Nanobody design against the toxin RelE1

The nanobody covers a patch of RelE1, a toxin from Pseudomonadota, where a helix lies beside the N-terminal strand. The surface mixes hydrophobic side chains with acidic and basic ones. Structures and binding outcomes here all come from computational prediction, and none has been measured.

Target sequence: MHRVLFTERARADLDRLHAFLDAKSPRAAKRAVQRIIEGIDLLALFPRSGVIVKGDLRNAFIRFGHSRYVVRYKIDADTVLITRIWHGKEARK

Starting nanobody, numbered sequentially along the chain: QVQLQESGGGLVQAGGSLRLSCTVSGRTENAILSGWFRQAAGKGREFVAAMNINRGSTYHTDSVKGRFTISKDSAKNTMYLQMNSLKPEDTAVYYCAHNLLIRSGGIRLYDWNWGQGTQVTVSS

Co-folded model of the target and the binder:
């Protein structure tokens, strides 16, 4: 069974995404975070479902309305390590 | 805290059907996924099926797709696993589980909360 861990940066990413939406619509912010968390829970169940990006890093894509969020993660033994989370419209590395 | 109680296990012939039930009590307001896992003798616990409690989306492992259906009755706080076309390899202890995320402002590990399990035995 895979555990889920968040890096400090991934936790900050999630807080930033919530705060951005919360300023516009608290309901949308709550629903977006719930959708992101569901997608992350599915990575614990289906850890290899994300697209390989580079090396051991993978991206999972989480749809929310006509937007999407990207969760970058890697698999380390029995752990899914969430490294970054961002909105699909943000500038990306 | 969440308490989970499974029922409906038993002995059934190959090709037969069983319906497992999971009654959920306690704190469920932060739950996102509920599901079923199983553990055959000498093996690790494996994922069987899950459901998003709010949206109703369902997910199944490949080996049970088309045979098992997860559902819920929100009025009874009960989740079900309908198991059809049972095979001997489905023999296992079946656990229901809730995944709870409790956010208190810090990084939190969250894990599946498990019931006691119910034995399903499928004979040839």
């Amino acid at each position: 069974m895979h555990r889920v861990l968040f890096t400090e940066r991934a936790r900050a990413d999630l807080d930033r995404l919530h705060a951005f939406l919360d300023a516009k619509s608290p309901r949308a912010a709550k629903r977006a975070v719930q959708r992101i968390i569901e997608g992350i829970d599915l990575l614990a169940l289906f850890p290899r479902s994300g697209v390989i990006v580079k090396g051991d890093l993978r991206n999972a894509f989480i749809r929310f309305g006509h937007s999407r969020y990207v969760v970058r993660y890697k698999i380390d033994a029995d752990t899914v390590l969430i490294t970054r989370i961002w909105h699909g419209k943000e500038a990306r590395k | 805290q969440v308490q989970l109680q499974e029922s409906g296990g038993g002995l059934v012939q190959a090709g037969g059907s069983l319906r497992l039930s999971c009654t959920v009590s306690g704190r469920t307001e932060n739950a996102i996924l509920s599901g079923w896992f199983r553990q055959a003798a000498g093996k690790g616990r494996e994922f069987v099926a899950a459901m998003n409690i709010n949206r109703g989306s369902t997910y199944h492992t490949d080996s049970v797709k088309g045979r098992f259906t997860i559902s819920k009755d929100s009025a009874k706080n009960t989740m079900y696993l309908q198991m059809n076309s049972l095979k001997p390899e489905d023999t296992a202890v079946y656990y229901c589980a809730h995944n709870l995320l409790i956010r208190s402002g810090g990084i939190r590990l969250y894990d599946w909360n498990w019931g006691q399990g119910t034995q399903v035995t499928v004979s040839s």

At the start, binder Ile32 and Leu33 in CDR1 rest on the target helix between Ile37 and Leu42. Asn52, Arg55 and Tyr59 of CDR2 converge on target Glu38, while framework residues Phe37, Phe47 and Trp114 cover target Met1, Leu45 and Phe46. CDR3 touches both helix and strand. Each round modifies the best design so far, called the reference, and is compared with it.

Round 1 tries Y59M/L101F, and the modelled interaction gets weaker. In the reference, binder Tyr59 hydrogen-bonds to target Glu38 and lies against Leu42 and Phe46, while binder Leu101 touches target Ile37. Methionine cannot supply that hydrogen bond, which may matter, but the variant has no reliable pose from which to read new contacts.

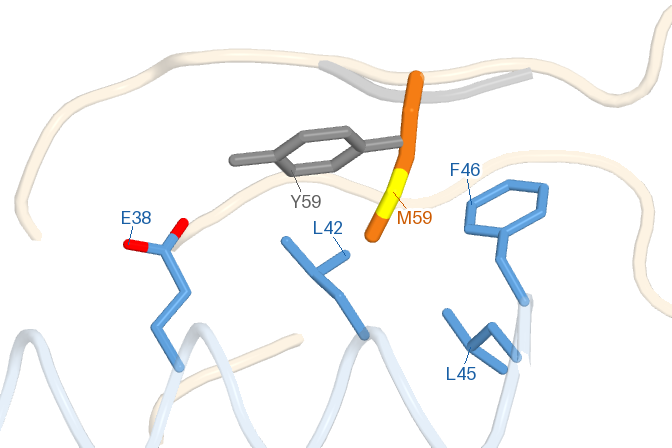
Y59M is overlaid on the earlier pose near target Glu38, Leu42 and Phe46, with the old side chain gray, the new one orange and target residues blue. The close-ups each come from a single predicted structure, whose polar contacts are dashed; the discussion ignores those that don't recur across predictions.

Round 2, L33F/R55K/G105A, comes out behind in the prediction. Binder Leu33 normally sits against target Asp41 and Leu42, and binder Arg55 forms a salt bridge with target Glu38. Gly105 in CDR3 has no steady partner. The variant cannot be placed with confidence, so crowding by phenylalanine and the shorter reach of lysine are only possible explanations.

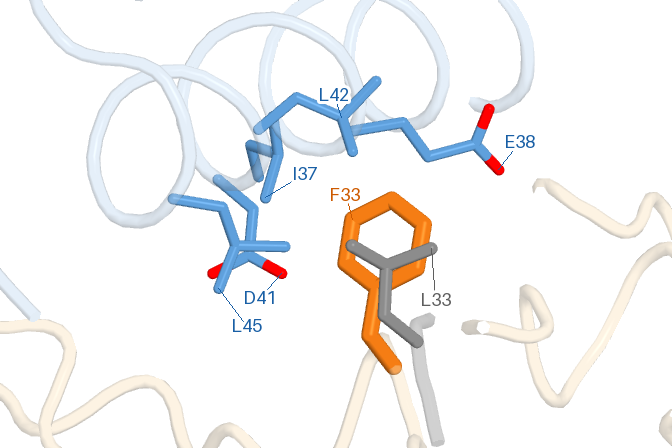
L33F is shown with target Glu38, Asp41, Leu42 and Leu45.

With R55Y/R103W/G106H in round 3, predicted affinity decreases. Tyrosine removes the charge that pairs binder Arg55 with target Glu38. In the reference's CDR3, Arg103 makes no lasting contact and Gly106 only grazes target Arg11. Where the larger replacements would settle is unresolved.

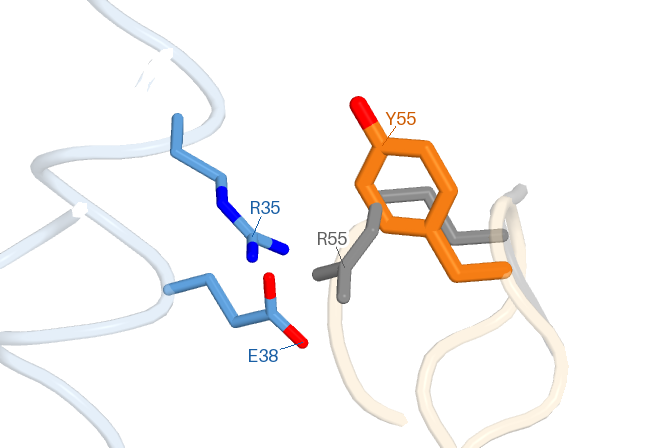
R55Y appears beside target Arg35 and Glu38.

Round 4 brings Y59P/G105Y/Y110S, which scores below the reference. It removes the binder rings that cover target Leu42 and Phe46 (Tyr59) and Asp41 (Tyr110). Proline could also disturb the strand that carries position 59, although no dependable model of the complex confirms this.

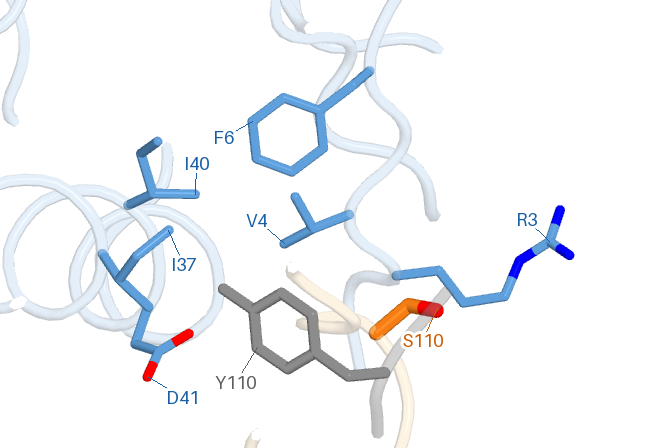
Y110S is laid onto the earlier pose near target Val4, Phe6 and Asp41.

In round 5, R103E/Y110F is predicted to be deleterious. One change reverses a CDR3 charge that has no steady target partner, and the other takes the hydroxyl from the ring beside target Asp41. A polar group may be useful near that carboxylate, but the new pose is uncertain and the effects cannot be separated.

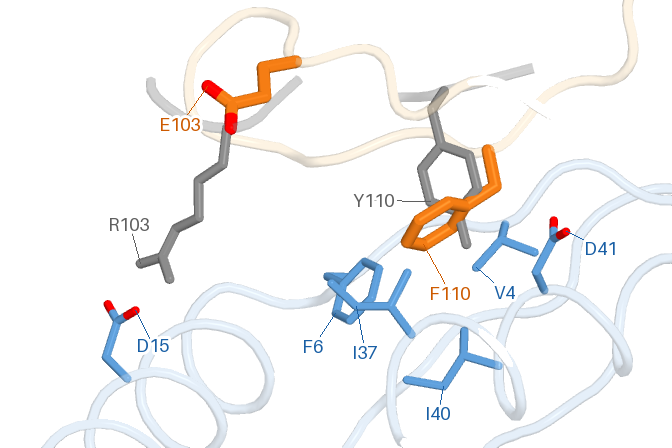
Y110F and R103E are shown with target Phe6, Asp15, Ile37 and Asp41.

Round 6 combines R55S/L109E/Y110K, and the modelled interaction weakens. Serine gives up the salt bridge to target Glu38, glutamate puts a charge where binder Leu109 meets target Leu5, and lysine replaces the ring next to target Asp41. Without a trustworthy pose, the contribution of each stays unknown.

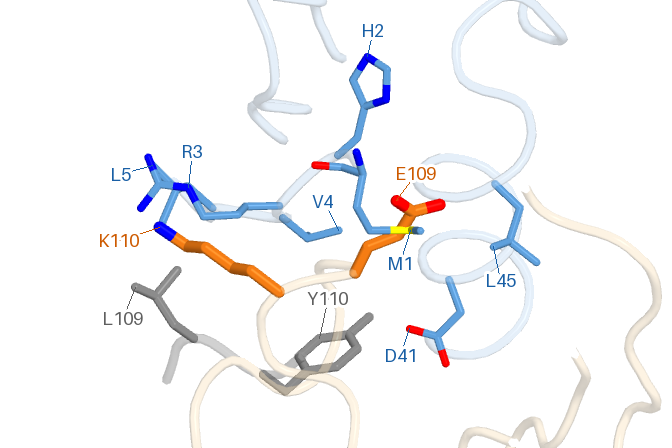
Y110K and L109E are overlaid on the earlier pose near target Arg3, Val4, Leu5 and Asp41.

R55F/L109F, in round 7, falls behind in the prediction. Binder Arg55 lies close to target Arg35, so a neutral ring could ease repulsion, but it also forfeits the attraction to Glu38. The phenylalanine at binder position 109 changes the shape offered to target Leu5. Neither ring can be located reliably.

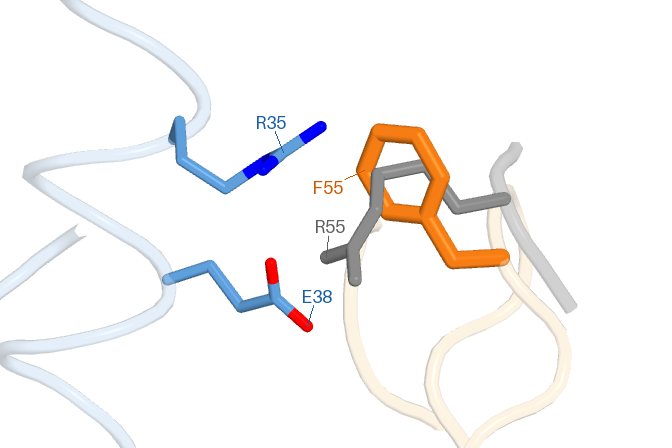
R55F is drawn with target Arg35 and Glu38.

Round 8 tests R55K/Y59G/N99Q, and predicted affinity drops. Glycine leaves no side chain to cover target Leu42 and Phe46, and the CDR2 changes both alter partners of target Glu38. Binder Asn99 only brushes target Asp41 in the reference. Lost CDR2 contact is a plausible cause, though the variant's placement is unclear.

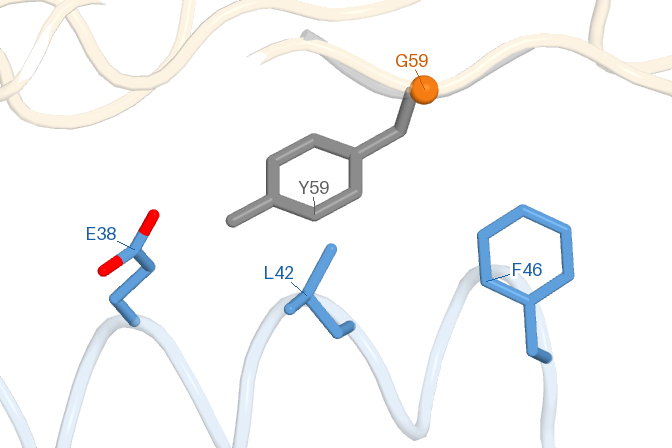
Y59G is superimposed on the earlier pose with target Glu38, Leu42 and Phe46.

In round 9, R55K/G105E scores below the reference, again without a settled pose. Lysine keeps the charge facing target Glu38 but lacks arginine's flat guanidinium group, which pairs well with carboxylates. That would fit every R55K variant so far, although replacing binder Gly105 could also restrict the CDR3 loop.

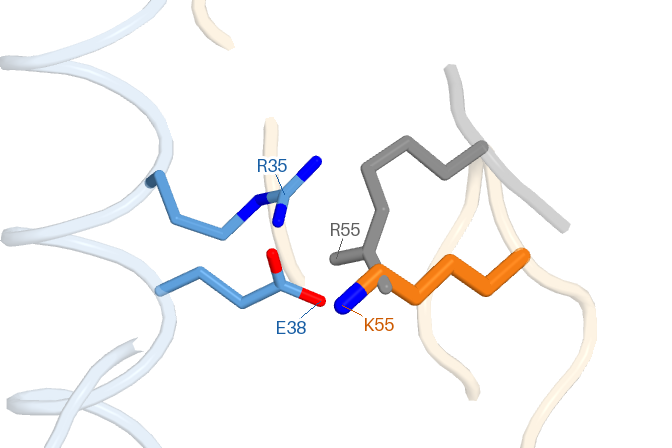
R55K is shown next to target Arg35 and Glu38.

Round 10 introduces Y59R/N99Y, and the modelled interaction gets weaker. Arginine might pair with target Glu38, but it is probably a poorer cover for Leu42 and Phe46 than binder Tyr59. N99Y adds bulk where the binder skims target Asp41. The new contacts are too uncertain to describe.

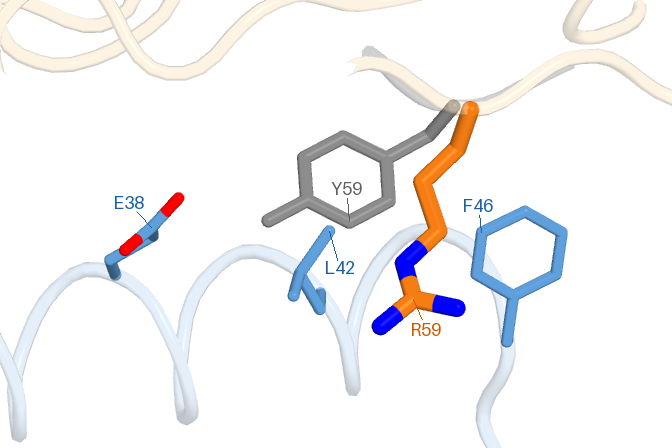
Y59R is laid onto the earlier pose beside target Glu38, Leu42 and Phe46.

S57G/I107V is predicted to be deleterious in round 11. Binder Ser57 has no consistent target contact, and Ile107 only lightly meets target Phe6 and Arg11. The variant yields no reliable pose, and these contacts do not explain the result.

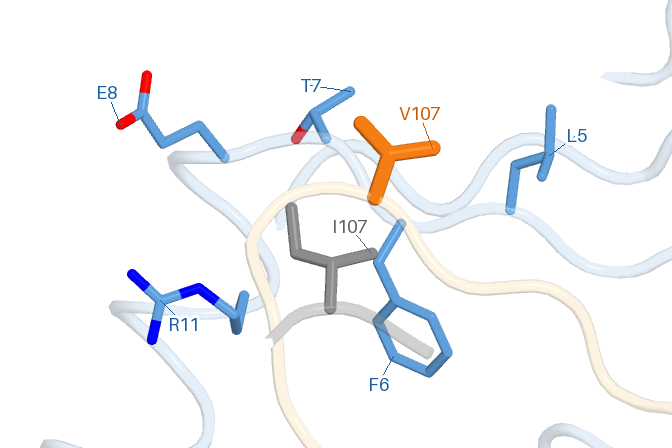
I107V is overlaid on the earlier pose near target Phe6, Glu8 and Arg11.

Round 12, Y59F/G106P, comes out behind in the prediction. Phenylalanine keeps the ring but cannot hydrogen-bond to target Glu38, while proline constrains CDR3 near target Arg11. Either could be responsible, and the complex is too poorly defined to decide.

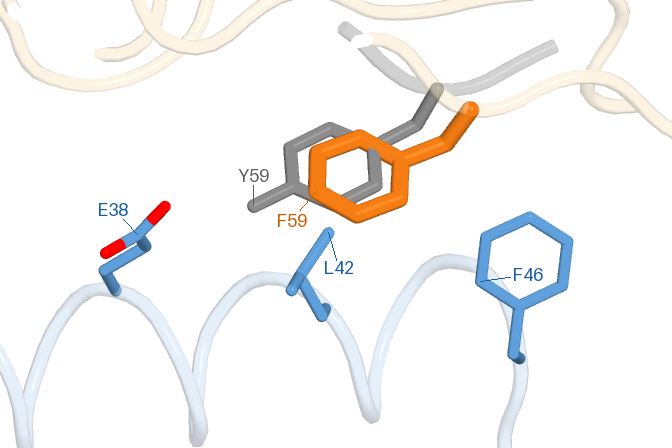
Y59F appears with target Glu38, Leu42 and Phe46.

For N52L/R55T/Y110L in round 13, predicted affinity decreases. The changes remove the hydrogen bond and salt bridge that binder Asn52 and Arg55 make with target Glu38, along with the tyrosine beside target Asp41. Stripping polar partners from both acids at once may be too costly, though no firm pose emerges. The starting design remains the reference.

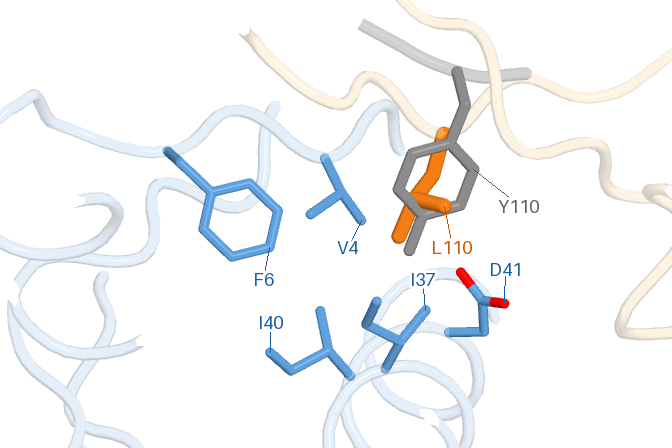
Y110L is shown among target Val4, Phe6, Ile37, Ile40 and Asp41.

Round 14 tries N52L/S104E/R108W, and the modelled interaction gets much stronger. Binder Arg108 has no steady contact in the old pose, whereas Trp108 lies against target Leu14, His18 and Val33. Binder Leu52 still touches target Glu38 but cannot make the asparagine's hydrogen bond, and position 104 has no stable partner as either serine or glutamate.

The pose also shifts. Binder Asn99, Leu101 and Tyr110 gain contact with target Asp41, Gln34 and Ile40, respectively. Binder Arg55 no longer rests on target Arg35, and binder Tyr59 loses its hydrogen bond to Glu38. Burial of the broad tryptophan ring on a largely hydrophobic patch is an attractive explanation, but no variant isolates it. All three changes carry forward into the new reference.

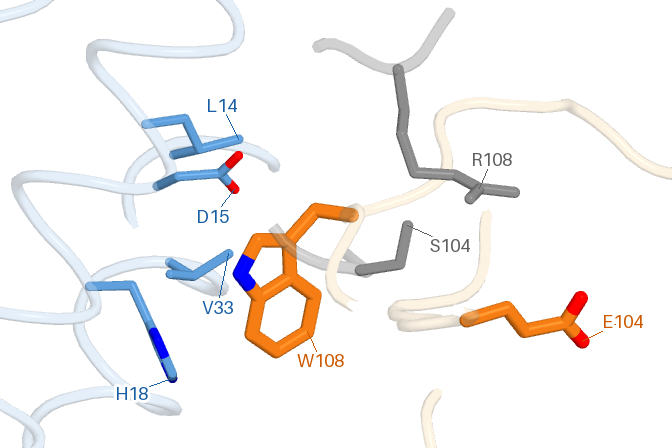
R108W and S104E are shown near target Leu14, Asp15, His18 and Val33, with the old binder laid onto the new pose.

In round 15, I32V/I107S/Y110Q is predicted to be roughly neutral. Binder Val32 keeps isoleucine's contacts with target Ile37 and Glu38. Binder Ser107 hydrogen-bonds to target Asp15, where isoleucine only grazes target Arg11. The reference's Tyr110 now touches target Val4, Phe6, Ile37, Ile40 and Asp41 and hydrogen-bonds to Asp41; glutamine retains just that bond and the Ile37 contact. Elsewhere, binder Arg55 regains target Arg35, while binder Trp108 and Trp112 lose target Leu14 and Asp41, respectively. Gains and losses may cancel, and the changes are not kept.

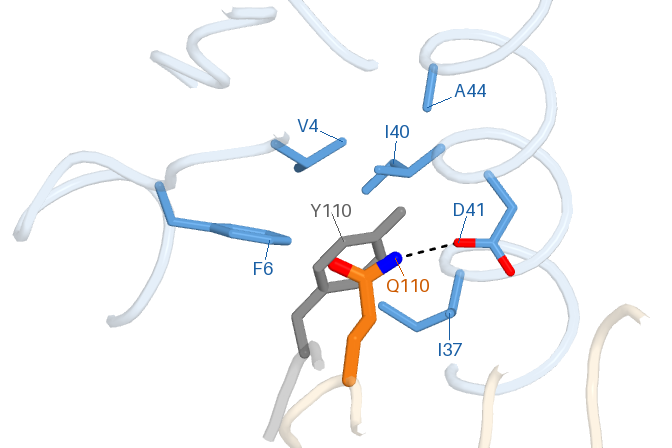
Y110Q is drawn with target Val4, Phe6, Ile37, Ile40 and Asp41.

With N54Q/Y110K in round 16, predicted affinity increases. Binder Lys110 replaces the tyrosine's hydrogen bond to target Asp41 with a salt bridge, stays against Phe6, and forms a backbone-to-backbone hydrogen bond with target Val4. Binder position 54 only skims target Gln34 and Glu38, before and after. Binder Leu33 gains contact with target Leu42 and Leu45, and framework Arg45 with target Met1, while binder Asn99 and Leu101 let go of target Asp41 and Gln34, respectively.

Lysine plausibly suits this site because its aliphatic stem can lie against a ring while its charged tip reaches the acid. Y110K is also part of the unfavorable combination in round 6, so any benefit may depend on the pose or be outweighed by accompanying changes. A contribution from Gln54 cannot be excluded. Both changes join the reference.

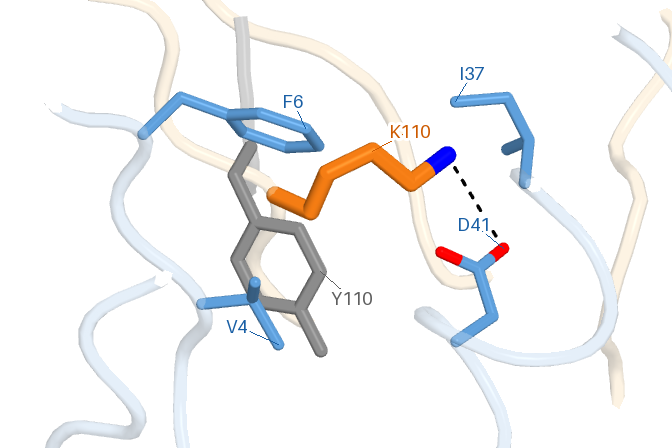
Y110K is shown with target Val4, Phe6, Ile37 and Asp41, with the old binder superimposed on the new pose.

Round 17, L33F/L52W/W112R, scores far below the reference. Binder Leu33 and Leu52 together cover target Glu38, Asp41, Leu42 and Leu45. Binder Trp112 rests on target Ala44 and Leu45 and hydrogen-bonds to the backbone of His2. The larger rings may crowd the helix, and arginine would bring a charge to a nonpolar spot, but there is no credible pose against which to check either idea.

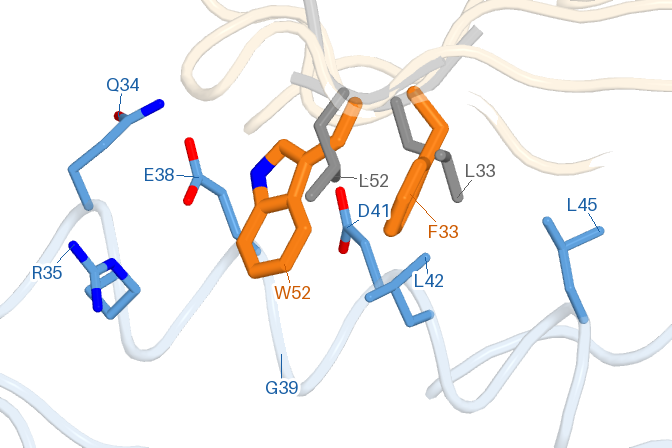
L33F and L52W are overlaid on the earlier pose near target Glu38, Asp41, Leu42 and Leu45.

Round 18 tests A50V/L52F/D111Q, and the modelled interaction gets much weaker. Binder Asp111 forms a salt bridge with target Arg3, whereas Gln111 finds no steady partner. Binder Phe52 keeps leucine's contacts with target Glu38 and Leu42 and adds Asp41 and Leu45, while position 50 still only brushes Leu45. The pose shifts, separating binder Leu33 from target Leu42 and Leu45, and binder Phe37 from Leu45. Binder Asn99 gains a hydrogen bond to target Asp41, and binder Leu101 and Trp108 reach target Gln34 and His18, respectively. The lost salt bridge and displaced hydrophobic packing probably outweigh these additions, and the reference stands.

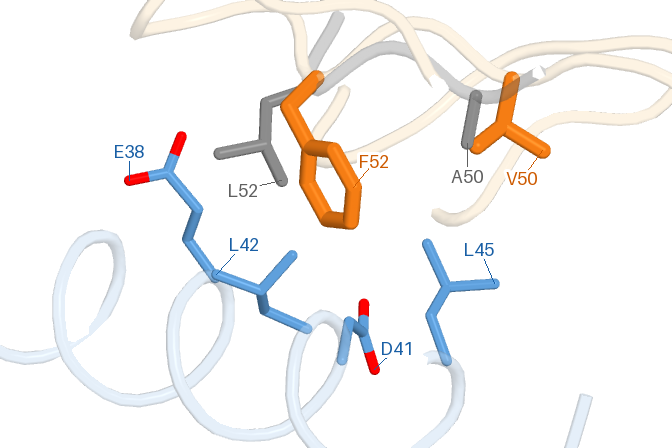
L52F and A50V are shown with target Glu38, Asp41, Leu42 and Leu45.

The best design overall is that of round 16. It carries N52L/N54Q/S104E/R108W/Y110K and comes out far ahead of the start in the prediction, with a confidently modelled interface.

Final sequence: QVQLQESGGGLVQAGGSLRLSCTVSGRTENAILSGWFRQAAGKGREFVAAMLIQRGSTYHTDSVKGRFTISKDSAKNTMYLQMNSLKPEDTAVYYCAHNLLIREGGIWLKDWNWGQGTQVTVSS

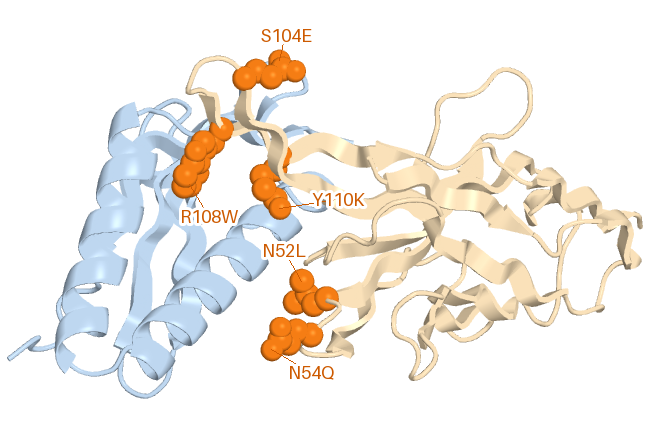
The final complex is shown with the target pale blue, the binder pale orange and side chains that differ from the start as orange spheres.

The predictions favor a binder whose CDR3 runs along the target's N-terminal strand, with backbone hydrogen bonds from binder positions 108 and 110 to target Phe6 and Val4. The favored side chains are a large aromatic at 108 against target Phe6, Arg11 and Leu14, leucine at 109 against target Arg3 and Leu5, and an acid at 111 for target Arg3. Position 110 does best with a long side chain that can donate a hydrogen bond to target Asp41, with lysine in the best combination. Binder Trp112 and the framework aromatics Phe37, Phe47 and Trp114 cover the hydrophobic patch of target Met1, Ala44, Leu45 and Phe46.

Along the helix, the predictions favor moderate aliphatic side chains at binder positions 32, 33 and 52, arginine at 55 for target Glu38, and tyrosine at 59 over target Leu42 and Phe46. They disfavor combinations that put bulky rings at 33 or 52, replace Arg55 or Tyr59, neutralize Asp111, or add charge at 109 or 112. Because every round changes several residues together, each of these positional preferences is an inference from the combinations tried.